# Fitting a minibinder to a bacterial carbon storage regulator

A methionine sits in a loop of the bacterial carbon storage regulator, with an isoleucine and an arginine close by. Next to it, a second loop presents glycine, glutamate, proline and histidine. Together with the adjoining strands, these loops made up the site for a 73-residue helical minibinder.

The target sequence: MQNTDKIKVVTESGQSLEVLVTSISAEAIWVLIGEGPHSSKCKLEPTRNGLAYAGSIMGREIIYQRSVKNVREELAQKGQGGASHRWKR

The starting binder: SPESSEERENRRNRRRLFRMIRYLFRRIAKKDSPKSRRLAKRLRRIRKKLKSGKTDPFDIFLELQDVYAELNQ

Co-folded model of the target and the binder:
């Protein structure tokens, strides 16, 4: 099964959720929250300082605490080597 | 007055949550067990919270995901 990686995102209240990454680029990380027919798709975009990705689910902000630079570096590594690569959680 | 984008998104989110509740009641109705009766009671409480509008839709979503997960155990 390809691209089944899960990452952790946090809300402003400190709640942690595991979400499924469905696609990733330096400009956007798309995630699926929840399971089954009523799961929710969410776009995470870089924050202004580039140290995280932010989006919202049901009106609540969620944050993936990973920098754009780190995401770019991992994408470049994955494209170069073709080796198995896991996203950081 | 025209509805803001935030108000429209909130209404959309509430409709999604009601649809999820309806789906879960349908799943539960296929069984008659202590588990099913407990989940139905919990789901009625969640529906009351959603109808009242006083509970954050995000918290309702998480509660419903917990019900879905338990139903599939």
């Amino acid at each position: 099964m390809q691209n089944t990686d899960k990452i952790k995102v946090v809300t402003e209240s400190g709640q942690s959720l595991e979400v499924l990454v469905t696609s990733i680029s330096a400009e956007a990380i798309w995630v699926l929250i929840g399971e089954g027919p009523h799961s929710s798709k969410c776009k995470l975009e870089p924050t202004r300082n580039g140290l995280a990705y932010a989006g919202s689910i049901m009106g609540r902000e969620i944050i993936y605490q990973r920098s754009v630079k780190n995401v770019r570096e991992e994408l470049a590594q994955k494209g170069q080597g073709g080796a198995s690569h896991r996203w950081k959680r | 007055s025209p509805e803001s984008s935030e108000e429209r998104e909130n209404r959309r989110n509430r409709r999604r949550l009601f649809r999820m509740i309806r789906y879960l009641f349908r799943r539960i109705a296929k069984k008659d067990s202590p588990k099913s009766r407990r989940l139905a009671k919990r789901l009625r409480r969640i529906r009351k919270k959603l109808k009242s509008g006083k509970t954050d839709p995000f918290d309702i979503f998480l509660e419903l995901q917990d019900v879905y997960a338990e139903l599939n155990q």

All the structures and binding effects here were inferred by computation, and none was observed in an experiment.

The binder met the site mainly through its first and third helices, both of which touched the target's Met58. Each step made one swap in the incumbent, the best design up to that point, and was judged against it. Swaps always refer to binder residues.

## Asp66Lys

Against the target, Asp66Lys made for an essentially unchanged binder in the prediction. Neither side chain held a lasting contact from this spot on helix 3, which probably explains why reversing the charge mattered so little. The binder's Leu62 picked up a contact with the target's Leu17, to no evident benefit. Asp66 stayed.

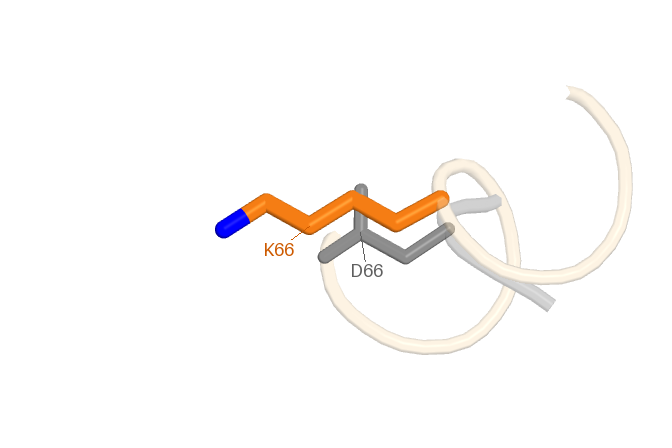
Asp66Lys, with the old side chain in gray and the new one in orange; target residues are blue in these close-ups, though none is near enough to appear here. The close-ups each come from a single predicted structure, whose polar contacts are dashed; the discussion ignores those that don't recur across predictions.

## Phe58Leu

Engineered into the incumbent, Phe58Leu tightened predicted binding by a large margin. On helix 3, the phenylalanine had rested against the target's Thr11, Leu17, Ile57 and Arg60, while leucine kept only Ile57 and Arg60. Its neighbors, however, gained ground: the binder's Asp56 settled against Arg60, Pro57 reached the target's Met58, and Leu62 met the target's Leu17.

A smaller hydrophobic side chain may have let this end of the helix seat more comfortably than the rigid ring allowed. The Leu58 design became the incumbent.

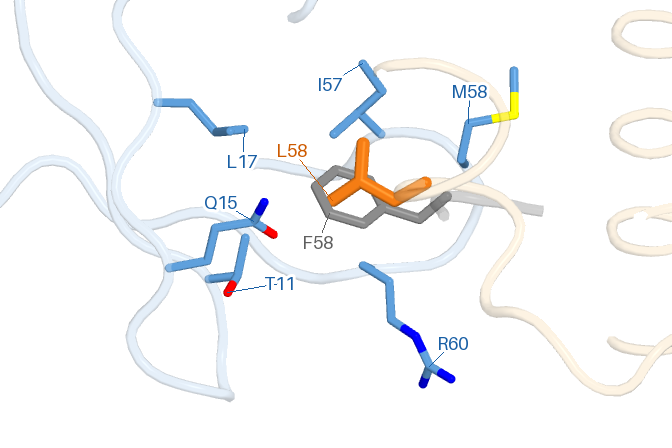
Phe58Leu among the target's Thr11, Gln15, Leu17, Ile57, Met58 and Arg60.

## Glu9Asn

When Glu9Asn was applied, modelled binding persisted about as before. The glutamate on helix 1 had only grazed the target's Ser56 and Gly59, and the shorter, neutral asparagine made no stable contact. There was apparently little to lose at this edge of the interface, and the incumbent stood.

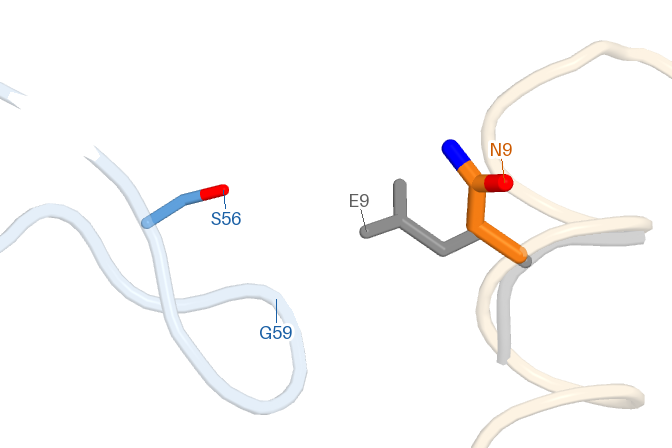
Glu9Asn near the target's Ser56 and Gly59.

## Tyr23Ile

With Tyr23Ile in the binder, predicted affinity for the target fell. From helix 1, the tyrosine had covered both Pro37 and His38 in the target's loop, but isoleucine reached only His38. Aromatic faces pair well with proline rings, so losing that pairing was the likely cost. Tyr23 was kept.

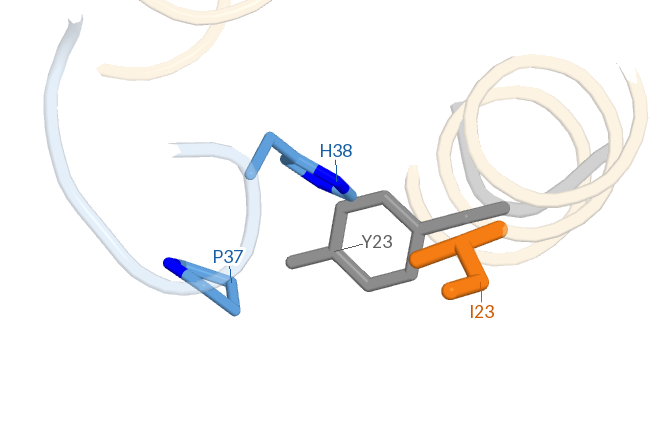
Tyr23Ile beside the target's Pro37 and His38.

## Gln65Asp

If Gln65Asp were made, the prediction said, binding would probably be compromised. The glutamine on helix 3 had lain against the target's Gly34 and hydrogen-bonded to the backbone of Glu35. Aspartate kept both and added packing and a hydrogen bond with His38. The binder's Arg16 also gained bonds to the backbone of the target's His38 and Ser39, although Tyr23 lost touch with His38.

Those gains make the result hard to read from contacts alone. One possibility is that a negative charge was unwelcome so near the target's Glu35. The swap was dropped.

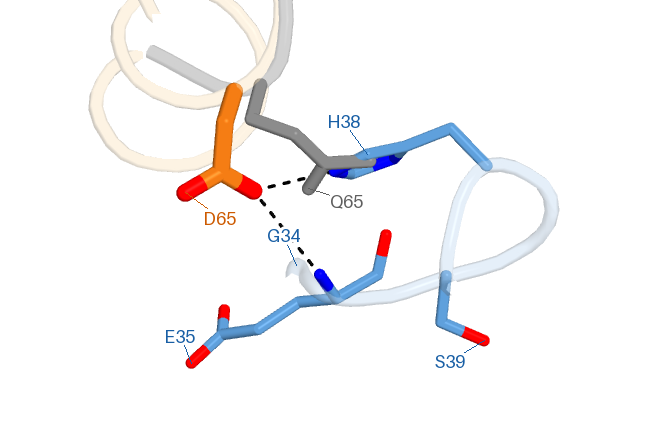
Gln65Asp with the target's Gly34, Glu35, His38 and Ser39.

## Tyr68Ser

Tyr68Ser appeared detrimental to predicted binding. Near the end of helix 3, the tyrosine had stretched across the target's Glu35, Gly36 and Pro37, and serine lost them all. Glycine leaves the backbone open for a flat ring to lie on, and serine was presumably too small to provide that cover. Tyr68 remained.

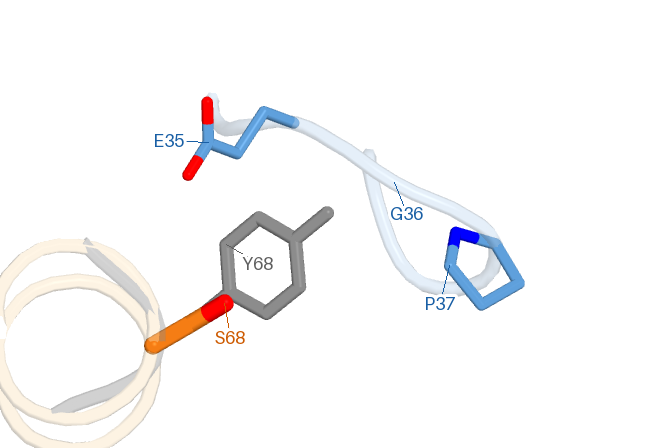
Tyr68Ser next to the target's Glu35, Gly36 and Pro37.

## Arg16Lys

Arg16Lys made for a binder that was computed to be about as good as the incumbent. In that design, the arginine on helix 1 leaned on the target's Met58, whereas lysine found no consistent partner. The positive charge was conserved, and the lost contact seemed to be worth little. Arg16 stayed in place.

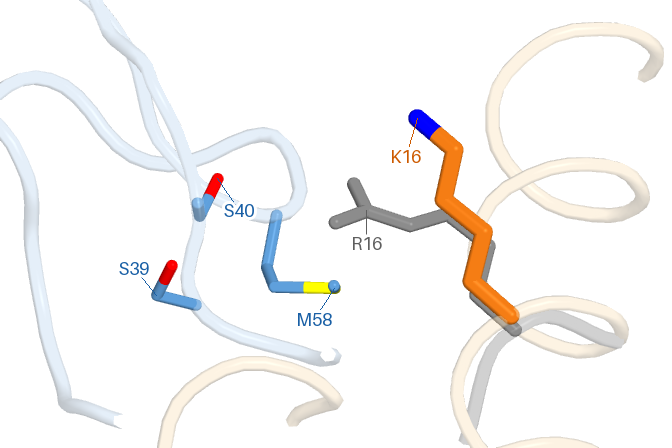
Arg16Lys near the target's Ser39, Ser40 and Met58.

## Asp56Glu

Built into the incumbent, Asp56Glu roughly preserved predicted binding. From the loop before helix 3, aspartate had nestled against the target's Arg60 and formed a salt bridge with it. The longer glutamate only brushed Arg60, and the binder's Phe61 lost contact with the target's Ile57. Exposed salt bridges compete with water and often contribute little, which may be why the loss was tolerated. Asp56 was retained.

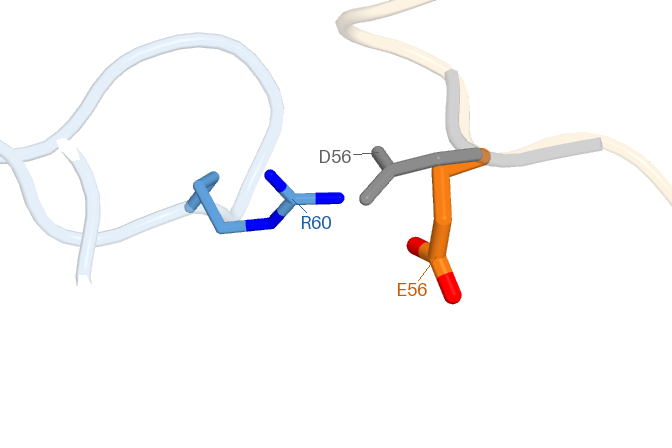
Asp56Glu facing the target's Arg60.

## Asn13Trp

When Asn13Trp was applied, modelled binding weakened sharply. The asparagine on helix 1 had touched only the target's Met58, and tryptophan spread onto Ser40 and Ile57 as well. Helix 3 shifted its contacts too. The binder's Phe61 gave up Ser40 and Ile57 for Gly34, and Leu58 traded the target's Arg60 for Met58.

The big indole ring seems to have taken space that Phe61 was already using, so its extra contacts came at a neighbor's expense. The swap was discarded.

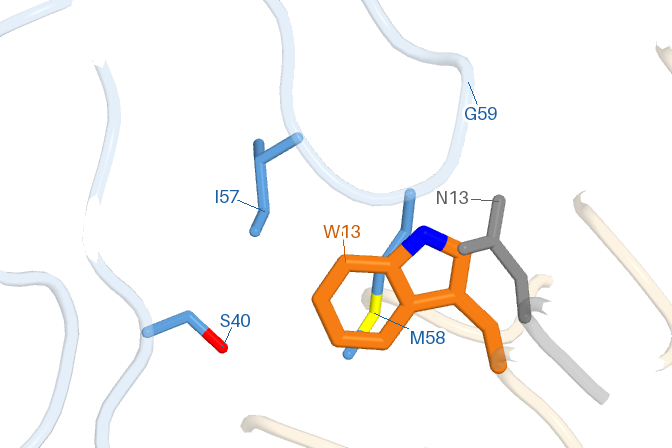
Asn13Trp among the target's Ser40, Ile57, Met58 and Gly59.

## Gln65Val

Putting Gln65Val into the binder lowered its expected affinity. Valine still touched the target's Gly34, but it had no polar group to replace glutamine's hydrogen bond to the Glu35 backbone. Farther away, the binder's Leu58 gained the target's Thr11 while Pro57 lost Met58. The missing bond was a plausible cause, and valine's β-branched shape also suits helices less well. Gln65 stayed.

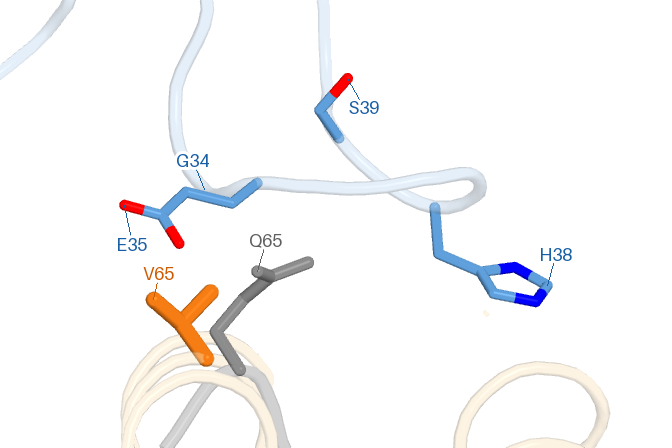
Gln65Val with the target's Gly34, Glu35, His38 and Ser39.

## Gln65Trp

Were Gln65Trp made, modelled binding would probably be badly compromised. Like valine, tryptophan kept the target's Gly34 and lost the bond to Glu35, and the binder's Leu58 again gained Thr11 as Pro57 lost Met58. This time the binder's Phe61 also came off the target's Ser40, and Tyr68 came off Pro37. The bulky ring may have pushed helix 3 away from the loop, disturbing the residues a turn to either side. The incumbent stood.

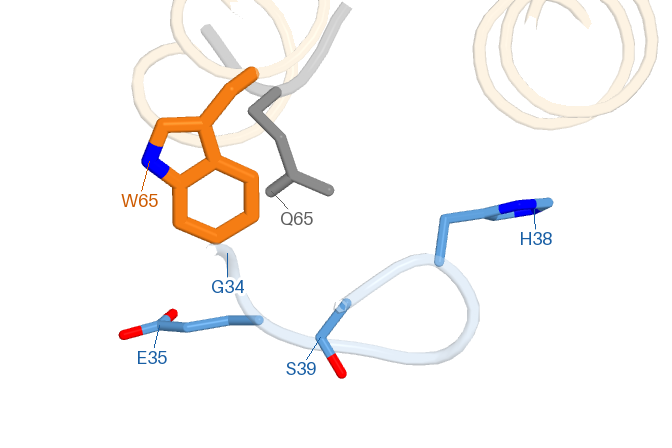
Gln65Trp against the target's Gly34, Glu35, His38 and Ser39.

## Pro57Gln

Pro57Gln appeared inconsequential for predicted binding. At the start of helix 3, both proline and glutamine lay against the target's Met58. That contact evidently did not need proline's ring, and the carbon stem of glutamine may have offered a similar surface. With nothing gained, Pro57 was kept.

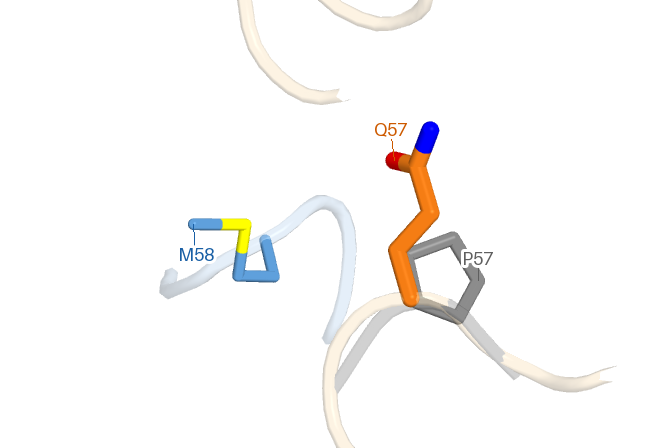
Pro57Gln beside the target's Met58.

## Phe61Met

Against the target, Phe61Met left the binder much the same in the prediction. From helix 3, phenylalanine had contacted the target's Ile33, Ser40, Ile57 and Met58, and methionine held all but Ser40. A flexible, oily chain could apparently serve the hydrophobic part of this pocket as well as a ring did. The swap was not carried forward.

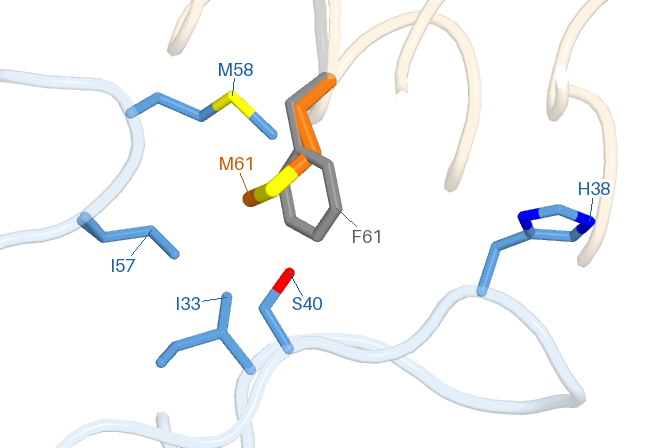
Phe61Met among the target's Ile33, His38, Ser40, Ile57 and Met58.

## Leu17Gln

Engineered into the incumbent, Leu17Gln loosened predicted binding. The binder's Leu17, on helix 1, had sat against the target's Met58, which glutamine only skimmed. The binder's Pro57 also lost Met58, while Leu58 picked up the target's own Leu17. A polar amide was probably a poor substitute for leucine beside the greasy methionine, and the leucine stayed.

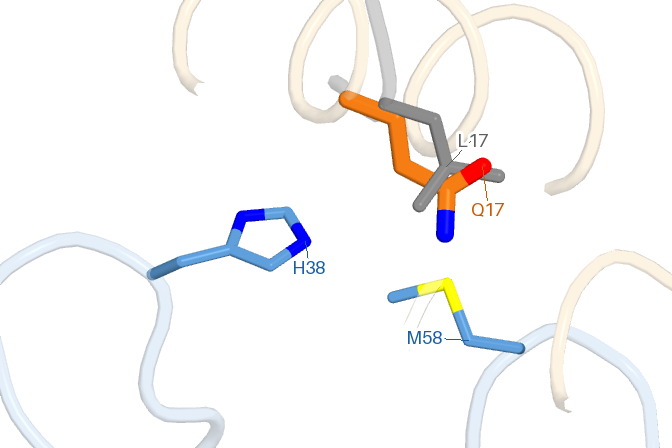
Leu17Gln near the target's His38 and Met58.

## Gln65His

When Gln65His was applied, modelled binding held roughly steady. Histidine kept glutamine's contact with the target's Gly34 and its hydrogen bond to the Glu35 backbone. It also touched His38 and bonded to that residue's backbone.

Taken with aspartate, valine and tryptophan, this suggested that the position suited a medium-sized, mostly neutral side chain able to bond to the loop. The added contacts brought no clear advantage, so Gln65 remained.

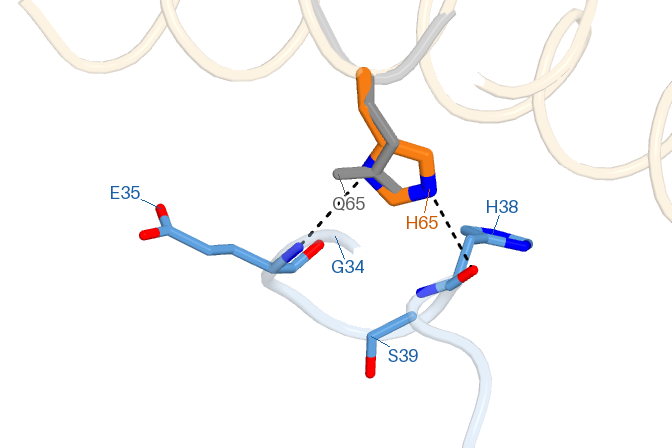
Gln65His with the target's Gly34, Glu35, His38 and Ser39.

## Leu62Tyr

With Leu62Tyr in the binder, predicted affinity fell steeply. The leucine on helix 3 had touched the target's Leu17, and tyrosine reached Ile33 as well. Meanwhile the binder's Phe61 exchanged the target's Ile57 for Gly34, and Leu58 gained Met58.

A similar shift had accompanied Asn13Trp. The contacts did not settle the cause, but a large ring may again have wedged helix 3 out of its preferred position. Leu62 was kept.

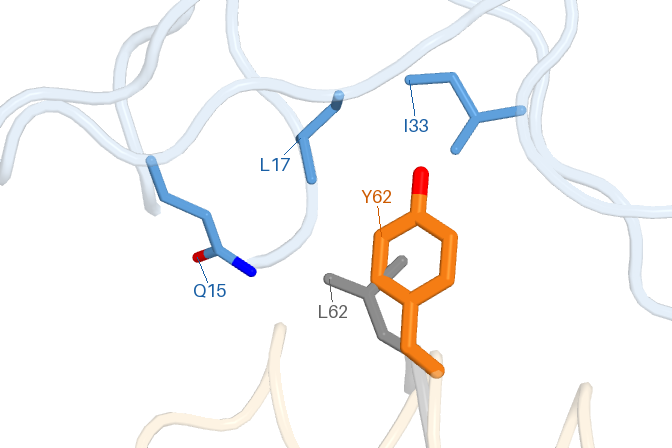
Leu62Tyr against the target's Gln15, Leu17 and Ile33.

## Leu17Ile

If Leu17Ile were made, computed binding would probably suffer. Isoleucine still rested on the target's Met58, but the binder's Pro57 lost that residue, as it had with Leu17Gln. Since isoleucine is just as hydrophobic as leucine, greasiness alone was apparently not enough. Branching nearer the backbone may have altered the fit around the methionine. The incumbent was unchanged.

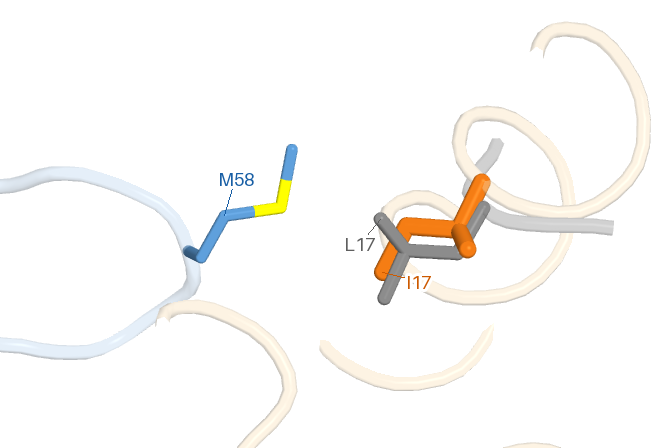
Leu17Ile beside the target's Met58.

## Phe61Tyr

Phe61Tyr appeared beneficial to predicted binding. The ring kept its contacts with the target's Ile57 and Met58. Where phenylalanine had merely touched Ile33 and Ser40, tyrosine formed hydrogen bonds to the backbone of Ile33, His38 and Ser40, and to the Ser40 side chain. The binder's Arg16 gained bonds to the backbone of the target's His38 and Ser39, and Leu58 reached Met58.

The pocket seemed to have an oily wall and a polar end. Phenylalanine and methionine could satisfy only the wall, whereas tyrosine's hydroxyl suited the polar end too. This design became the incumbent.

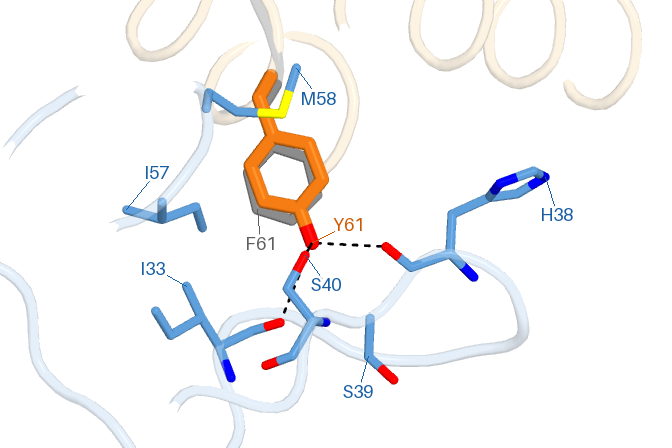
Phe61Tyr among the target's Ile33, His38, Ser39, Ser40, Ile57 and Met58.

## What this target wants

The best design overall carried Phe58Leu and Phe61Tyr. It was predicted to bind far better than the starting binder, and its interface was modelled with confidence.

Its sequence: SPESSEERENRRNRRRLFRMIRYLFRRIAKKDSPKSRRLAKRLRRIRKKLKSGKTDPLDIYLELQDVYAELNQ

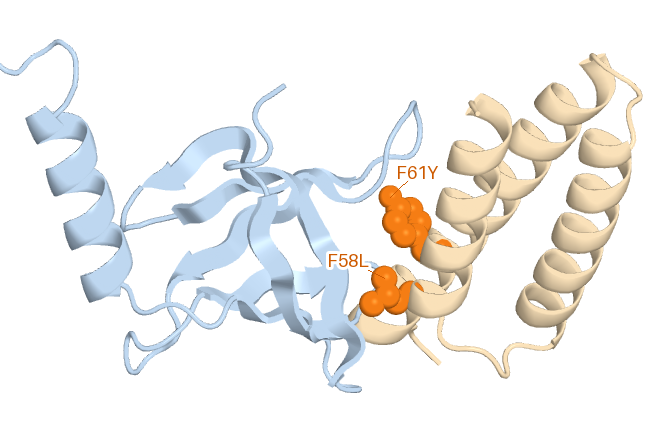
The whole final complex, with the target in pale blue, the binder in pale orange and the side chains that differ from the start as orange spheres.

Around the target's Met58, Ile57 and Leu17, the predictions favored well-fitted hydrophobic side chains of moderate size, with leucine at binder positions 17, 58 and 62. At binder position 61 they favored tyrosine, which combined packing on that patch with hydrogen bonds to the target's backbone and Ser40.

Along the target's loop from Gly34 to His38, they favored tyrosines at binder positions 23 and 68 to cover Pro37, and glutamine or histidine at 65 to bond to the backbone. Binder positions 9, 16, 56, 57 and 66 each tolerated the one alternative tried.

The predictions argued against trimming the loop-covering tyrosines, putting glutamine or isoleucine at binder position 17, or placing aspartate or valine at 65. Most strongly, they argued against crowding the interface with large rings: tryptophan at 13 or 65, phenylalanine at 58 and tyrosine at 62.